The target is a bacterial polyketide cyclase.

Target sequence: MITDEVRAARQKLVLDHIHDEGRQQWDDVLATFPHPRYELVPLMTVHDGERAVRGYYDFSRTAFPDQDHELIALRHSEDAVIVEFWLVGTHLGPLGAIPPTGNRFRVRMSAYFLFDENENLLCERVYYDSLSMLKQLIGGLNMRDPRNWLLTLRCLRGVLKMSGGEPDPSLVHTPKADLDLPEPKSS

Starting binder sequence: GPEETAREMVENGARFAKTLDTEEEYRELREAGALAVLIPRARGELSESFTAERFLRELDEAVARL

Backbone model:
């Protein structure tokens, strides 16, 4: 069980990280990591190191310049702080090969902020429903407008291109549980 | 209704096709339109009989009249 002091310190670090991210204070955000690392499970991609993580921030803010967080819950565990939130924004720029659609989105997410035994932040591991995200980015388009046909085709091609890359090996292997889990009961 | 939606898609597509400079651009528009028909069909905004093949035929005919 972690102490109340450790719990409070972790919570402050995570809330400050999220606050600074919302304000695009990237130097302050990166300073919360000894070695910046983001794991995007829905895309099976990893951004490891400062250069890669800054690239990820540039990528997301290009697509969603007004991106923000609406916090739902913050939970503590032995080695992680788990935050549930809504990610909100408007698709105003390209998201990789996916052209902008102008749609607002509000997607439910969970982020694991993982700590090592020295209380260093190791990584942020993100989970969300990719299908829900895609549906909001391209949903509600008026198909009486042929420009939206072309947009739809380009978005579908973009999704296929994004999903066609090789998954990051560090995410493909199912890690052994960090916990010593008991065998299921036999009858 | 479904008839008006289909007519609008065909007519708007044909007018937009007039702004295209190349056969390749028109081919892309046809491909995109064939796929785009599936969305309003799934929403019940087009009848099941308004297939991608029917759309493409009607689009080509509308373009030819312009």
């Amino acid at each position: 069980m972690i102490t109340d002091e450790v719990r409070a310190a972790r919570q402050k670090l995570v809330l400050d990280h999220i606050h600074d991210e919302g304000r695009q204070q990237w130097d302050d955000v990166l300073a919360t990591f000894p070695h910046p690392r983001y794991e995007l499970v829905p895309l099976m991609t990893v951004h490891d190191g400062e250069r890669a993580v800054r690239g990820y921030y540039d990528f997301s803010r290009t697509a969603f310049p007004d991106q923000d967080h609406e916090l739902i819950a913050l939970r503590h565990s032995e080695d992680a702080v788990i935050v549930e939130f809504w990610l909100v924004g408007t698709h105003l720029g390209p998201l990789g090969a996916i052209p902008p659609t102008g749609n607002r989105f509000r997607v439910r997410m969970s982020a694991y902020f993982l700590f090592d035994e020295n209380e260093n932040l190791l990584c942020e591991r993100v989970y969300y429903d990719s299908l829900s995200m895609l549906k909001q980015l391209i949903g509600g388009l008026n198909m009486r407008d042929p420009r939206n046909w072309l947009l739809t085709l380009r978005c579908l091609r973009g999704v296929l291109k994004m999903s066609g890359g090789e998954p990051d090996p560090s995410l493909v292997h199912t890690p052994k549980a960090d916990l010593d889990l008991p065998e299921p009961k036999s009858s | 209704g479904p008839e008006e939606t289909a007519r609008e898609m065909v007519e708007n597509g044909a007018r937009f096709a007039k702004t295209l400079d190349t056969e390749e651009e028109y081919r892309e528009l046809r491909e995109a339109g064939a796929l785009a028909v599936l969305i309003p069909r799934a929403r019940g905004e087009l009848s099941e009989s308004f297939t991608a093949e029917r759309f493409l035929r009607e689009l080509d005919e509308a373009v030819a009249r312009l």

Every structure and every effect on binding described here is predicted by computation, not measured.

The first trial, with the starting design as the reference, makes the change F55Y in the binder's third helix, and predicted affinity stays about the same. Y55 rests against the target's W149 just as F55 does, so the added hydroxyl appears to be tolerated without contributing anything. Elsewhere, the binder's M9, I39 and R43 lose their contacts with the target's R144, M143 and L141, respectively, at no evident cost. The reference keeps F55.

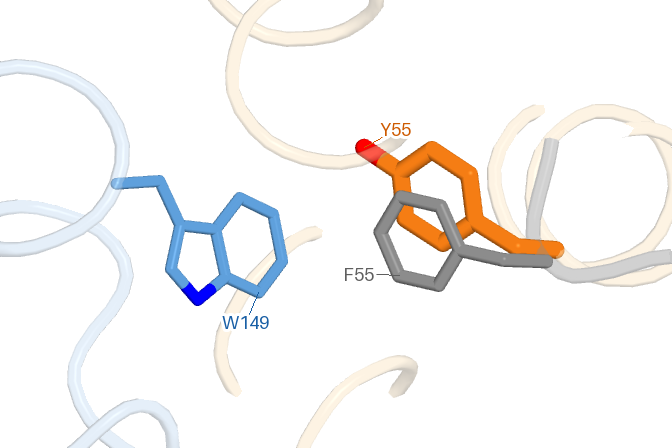
F55Y beside the target's W149, with the old side chain in gray, the new one in orange and target residues in blue. Each close-up shows one of several predicted models, with close polar atoms joined by dashes; only those that persist from model to model count as bonds in the text.

E31K, in the binder's second helix, is predicted to weaken binding greatly. In the reference, E31 lies against the target's L153 and forms a salt bridge with its R157. With lysine there, the binder has no reliable modelled placement, so the new contacts are unknown. A likely cause is that a positive side chain now faces the positive R157. The change is dropped.

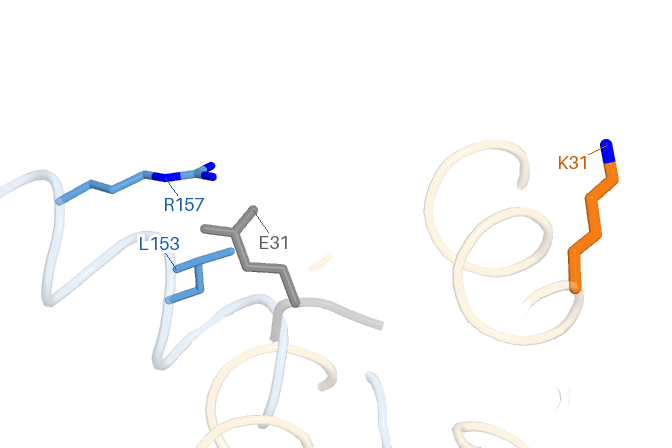
E31K laid onto the reference pose, with the target's L153 and R157.

Next comes N12Q in the first helix, which brings a large predicted loss. The binder's N12 makes a hydrogen bond to the backbone of the target's R144, whereas the Q12 variant cannot be placed on the target with confidence. Glutamine has the same amide group on a chain one carbon longer. A backbone partner has little freedom to adjust, so the extra length may carry the amide past the spot where it can bond.

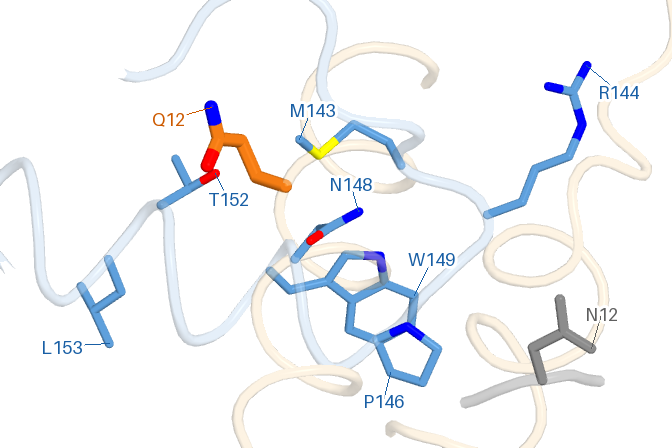
N12Q superimposed on the reference pose, among target residues including M143, R144, P146 and W149.

At the same position, N12E is also predicted to diminish binding sharply, again leaving the binding arrangement uncertain. Glutamate is as long as glutamine and, when charged, cannot donate a hydrogen bond from its side chain. Together, these trials suggest that the short amide of asparagine suits the backbone of the target's R144 particularly well. N12 stays.

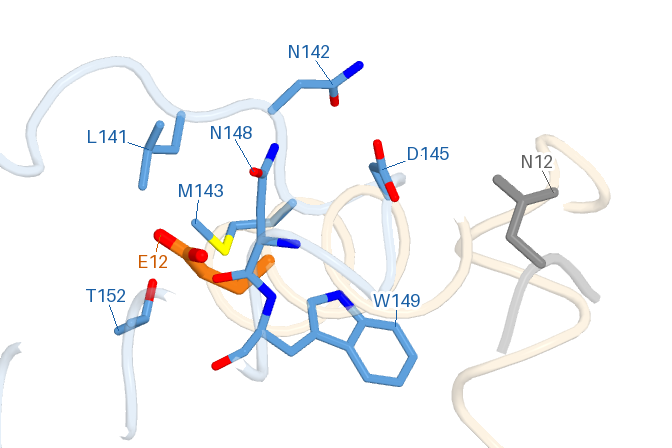
N12E overlaid on the reference pose, near target residues including M143, D145, N148 and W149.

With F16W, also in the first helix, predicted affinity hardly moves. The binder's F16 sits against the target's P146, R147 and L150, and the larger W16 keeps P146 and R147 but gives up L150. The binder's M9, E31 and I39 also lose their packing against R144, L153 and M143, respectively. The site seems to have room for a bigger ring without rewarding it, and F16 is retained.

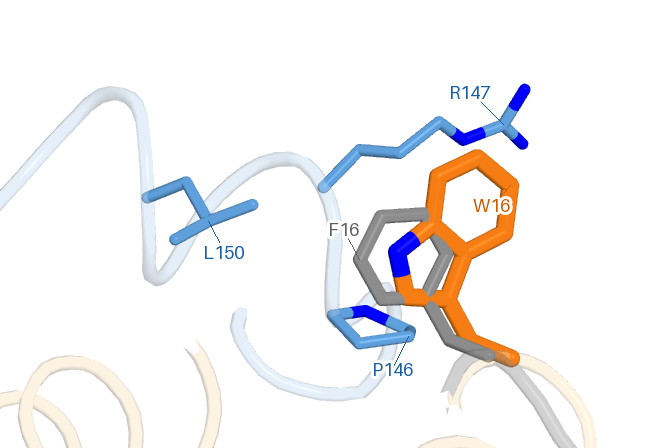
F16W with the target's P146, R147 and L150.

The following trial makes the change L29M in the second helix, and predicted affinity decreases steeply. The binder's L29 nestles against the target's W149 and L150, while the methionine variant settles into no dependable pose. Both side chains are hydrophobic, so shape is the likelier issue: branched leucine may fill this space in a way that a longer, more flexible chain does not. L29 is kept.

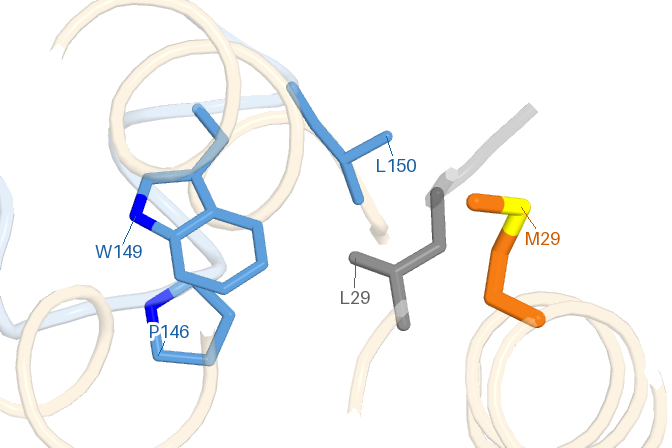
L29M placed on the reference pose, with the target's P146, W149 and L150.

E8D, in the first helix, gives a large predicted loss. The binder's E8 both lies along the target's R144 and forms a salt bridge with it, but with D8 the model finds no convincing complex. Aspartate keeps the negative charge, so charge alone is not enough. Its shorter chain may fail to reach along the arginine, and aspartate is also generally less favorable in a helix. The reference keeps E8.

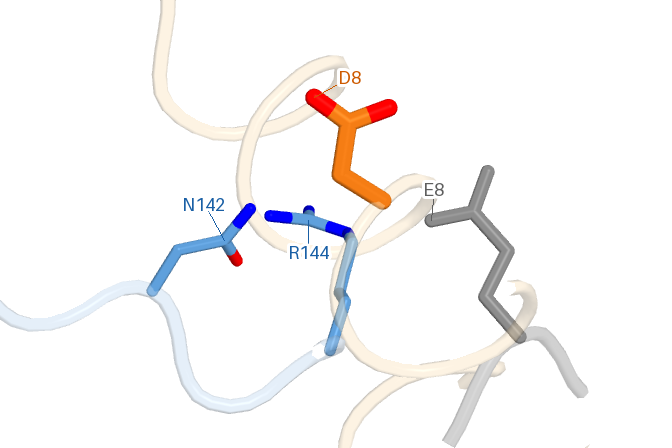
E8D laid onto the reference pose, beside the target's N142 and R144.

Changing the second helix with A36M leaves predicted binding essentially level. The binder's A36 contacts the target's W149, and M36 extends to M143 and T152 as well. Meanwhile, the binder's T5 and M9 no longer pack against R144, and I39 comes away from M143. These losses may offset the gains, a reminder to judge a larger side chain by the whole interface. The change is not carried forward.

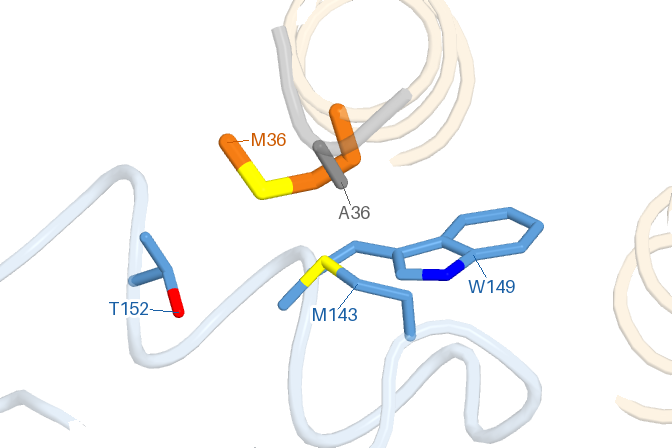
A36M with the target's M143, W149 and T152.

F16Y is predicted to weaken binding severely. Phenylalanine's contacts with the target's P146, R147 and L150 give way to a complex too uncertain to interpret. Since the bulkier tryptophan is tolerated here, size alone is a poor explanation. Tyrosine's hydroxyl may instead point into a spot with no room or no hydrogen-bonding partner for it. F16 remains.

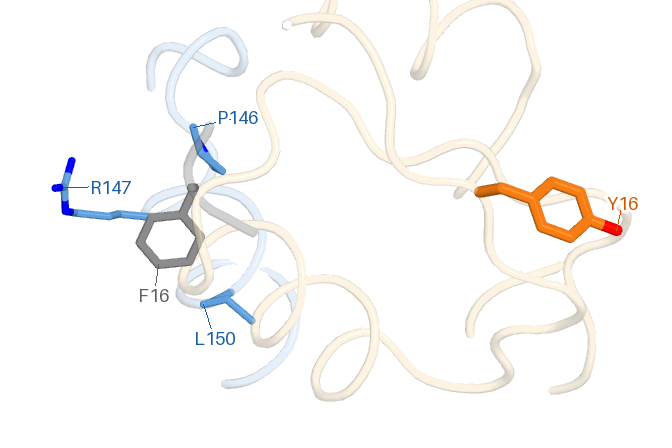
F16Y superimposed on the reference pose, with the target's P146, R147 and L150.

E31L is predicted to boost binding. Leucine keeps the contact with the target's L153 and gives up the salt bridge to R157. Nearby, the binder's E28 shifts its packing from L150 to L153 and loses its salt bridge to R154, though it still pairs with R157. The binder's R43 also loses its hydrogen bond to the backbone of L141.

The gain plausibly comes from giving L153 a fully nonpolar neighbor while E28 continues to answer the charge of R157. Read alongside E31K, this suggests that position 31 needs no negative charge, although a positive one suits it poorly. The E31L design becomes the reference.

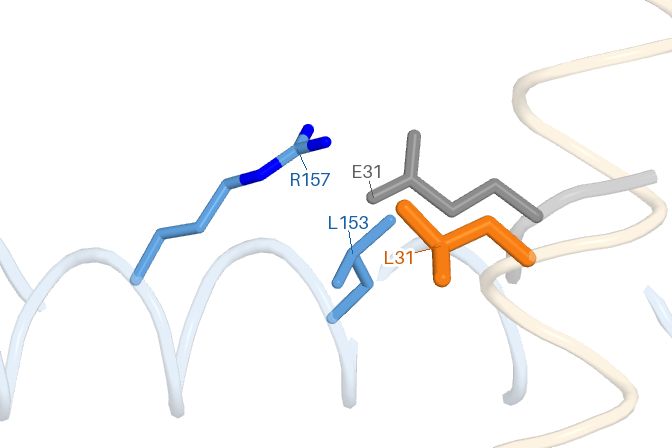
E31L beside the target's L153 and R157.

On this new reference, R27E in the second helix makes no appreciable difference to predicted affinity. Neither arginine nor glutamate has a lasting contact with the target from this position. That probably explains why a charge reversal matters so little here when it matters so much at position 31 in the same helix. R27 stays.

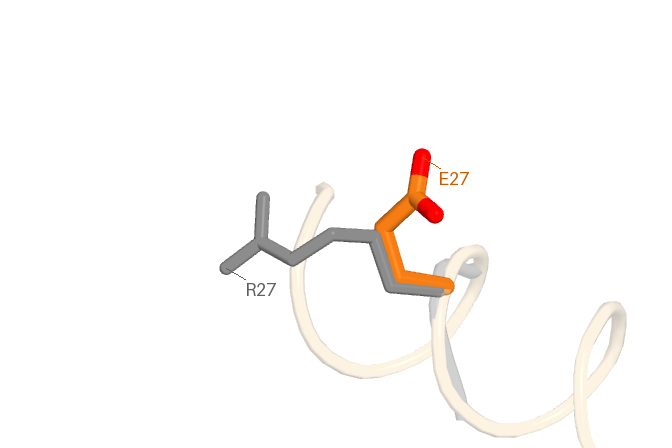
R27E, with no target residue close enough to be drawn.

With P40V, further along the second helix, predicted affinity increases. V40 lies against the target's M143 as P40 does, and the only other difference in contacts is that the binder's M9 leaves M143, so the contacts do not explain the gain. One possibility lies in the binder's own fold: proline lacks a backbone NH and disrupts helical hydrogen bonding, whereas valine restores that group and remains nonpolar. The reference now carries both E31L and P40V.

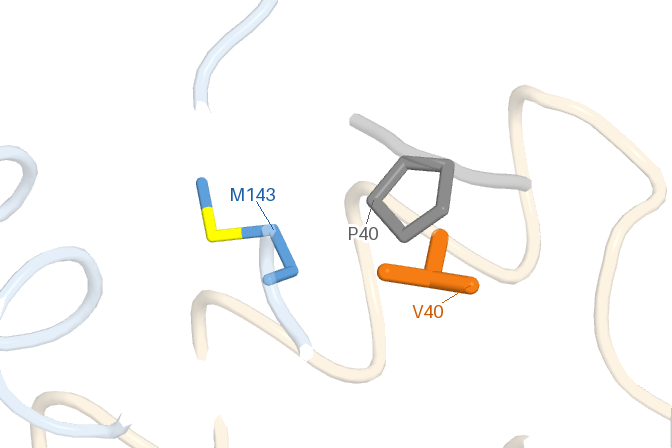
P40V against the target's M143.

G13M, in the first helix, is predicted to diminish binding drastically. The binder's G13 only grazes the target's P146 and W149, and the methionine variant has no trustworthy pose. A faint contact does not necessarily mark a space to fill. The helix probably passes so close to the target here that a long side chain would push the two apart. G13 is retained.

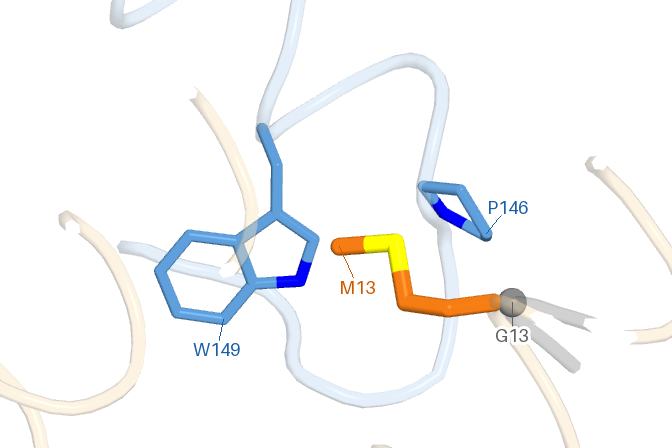
G13M overlaid on the reference pose, with the target's P146 and W149.

The next trial, G33A in the second helix, yields neither a clear predicted gain nor a loss. The added methyl group turns a glancing touch on the target's W149 into a packing contact. The binder's L35 also picks up T152, I39 meets M143, and R43 regains its hydrogen bond to the backbone of L141. Alanine appears to fit, but the added contacts do not translate into a better prediction, and the reference keeps G33.

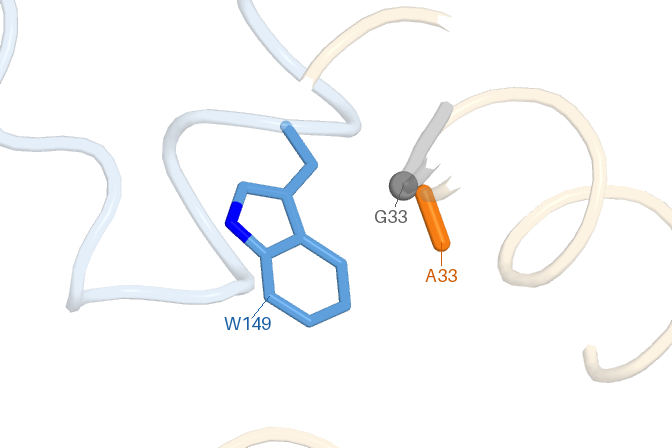
G33A next to the target's W149.

E8R leaves predicted affinity about where it is. R8 still lies along the target's R144, but the salt bridge is replaced by two positive charges close together. Although E8D was tested on an earlier reference, the comparison suggests that a long side chain able to pack against R144 matters more than the sign of its charge. The change is not adopted.

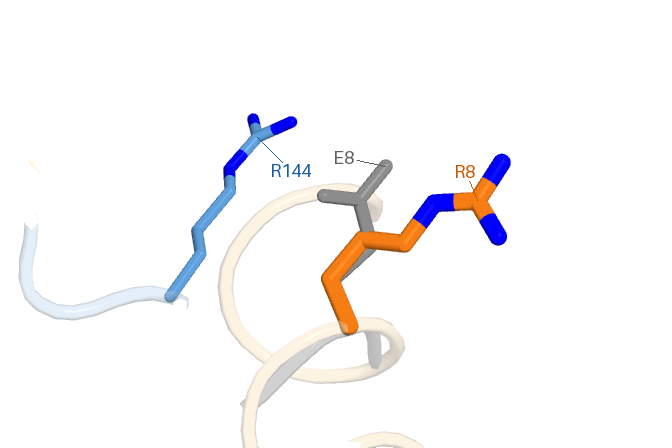
E8R alongside the target's R144.

The best design overall carries E31L and P40V. It is predicted to bind far more strongly than the starting design, and its interface is modelled with confidence.

Final binder sequence: GPEETAREMVENGARFAKTLDTEEEYRELRLAGALAVLIVRARGELSESFTAERFLRELDEAVARL

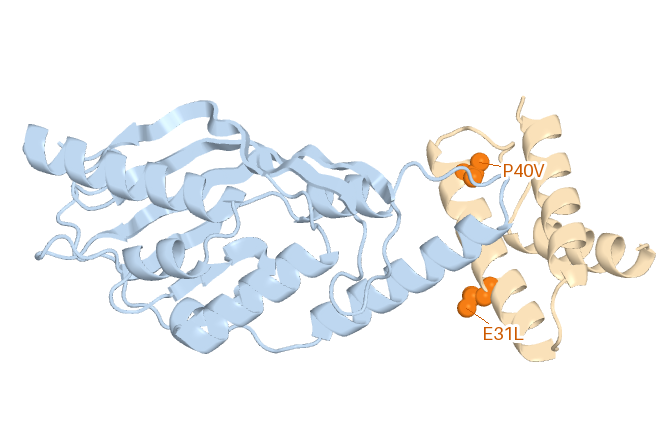
The final complex, with the target in pale blue, the binder in pale orange and the changed side chains, L31 and V40, as orange spheres.

For this target, the predictions favor a binder that covers the hydrophobic patch of M143, W149, L150, L153 and L156 with well-fitted nonpolar side chains. The binder's M9, L29, A32, A36 and F55 surround W149, L31 and L35 cover L153, and F16 lies across P146, R147 and L150. Leucine is preferred to methionine at position 29 and to either charged residue tried at 31. Position 16 takes phenylalanine or tryptophan, and valine does better than proline at 40, against M143.

Polar contacts border this patch. The binder's T5 and E8 engage the side of the site formed by R144, N12 bonds to that residue's backbone, and E28 pairs with R157. The predictions favor keeping asparagine at 12, a long side chain at 8 and glycine at 13. They argue against lysine at 31, tyrosine at 16, aspartate at 8, glutamine or glutamate at 12, and methionine at 13 or 29. The larger side chains tried at 33, 36 and 55 are tolerated but bring no predicted gain.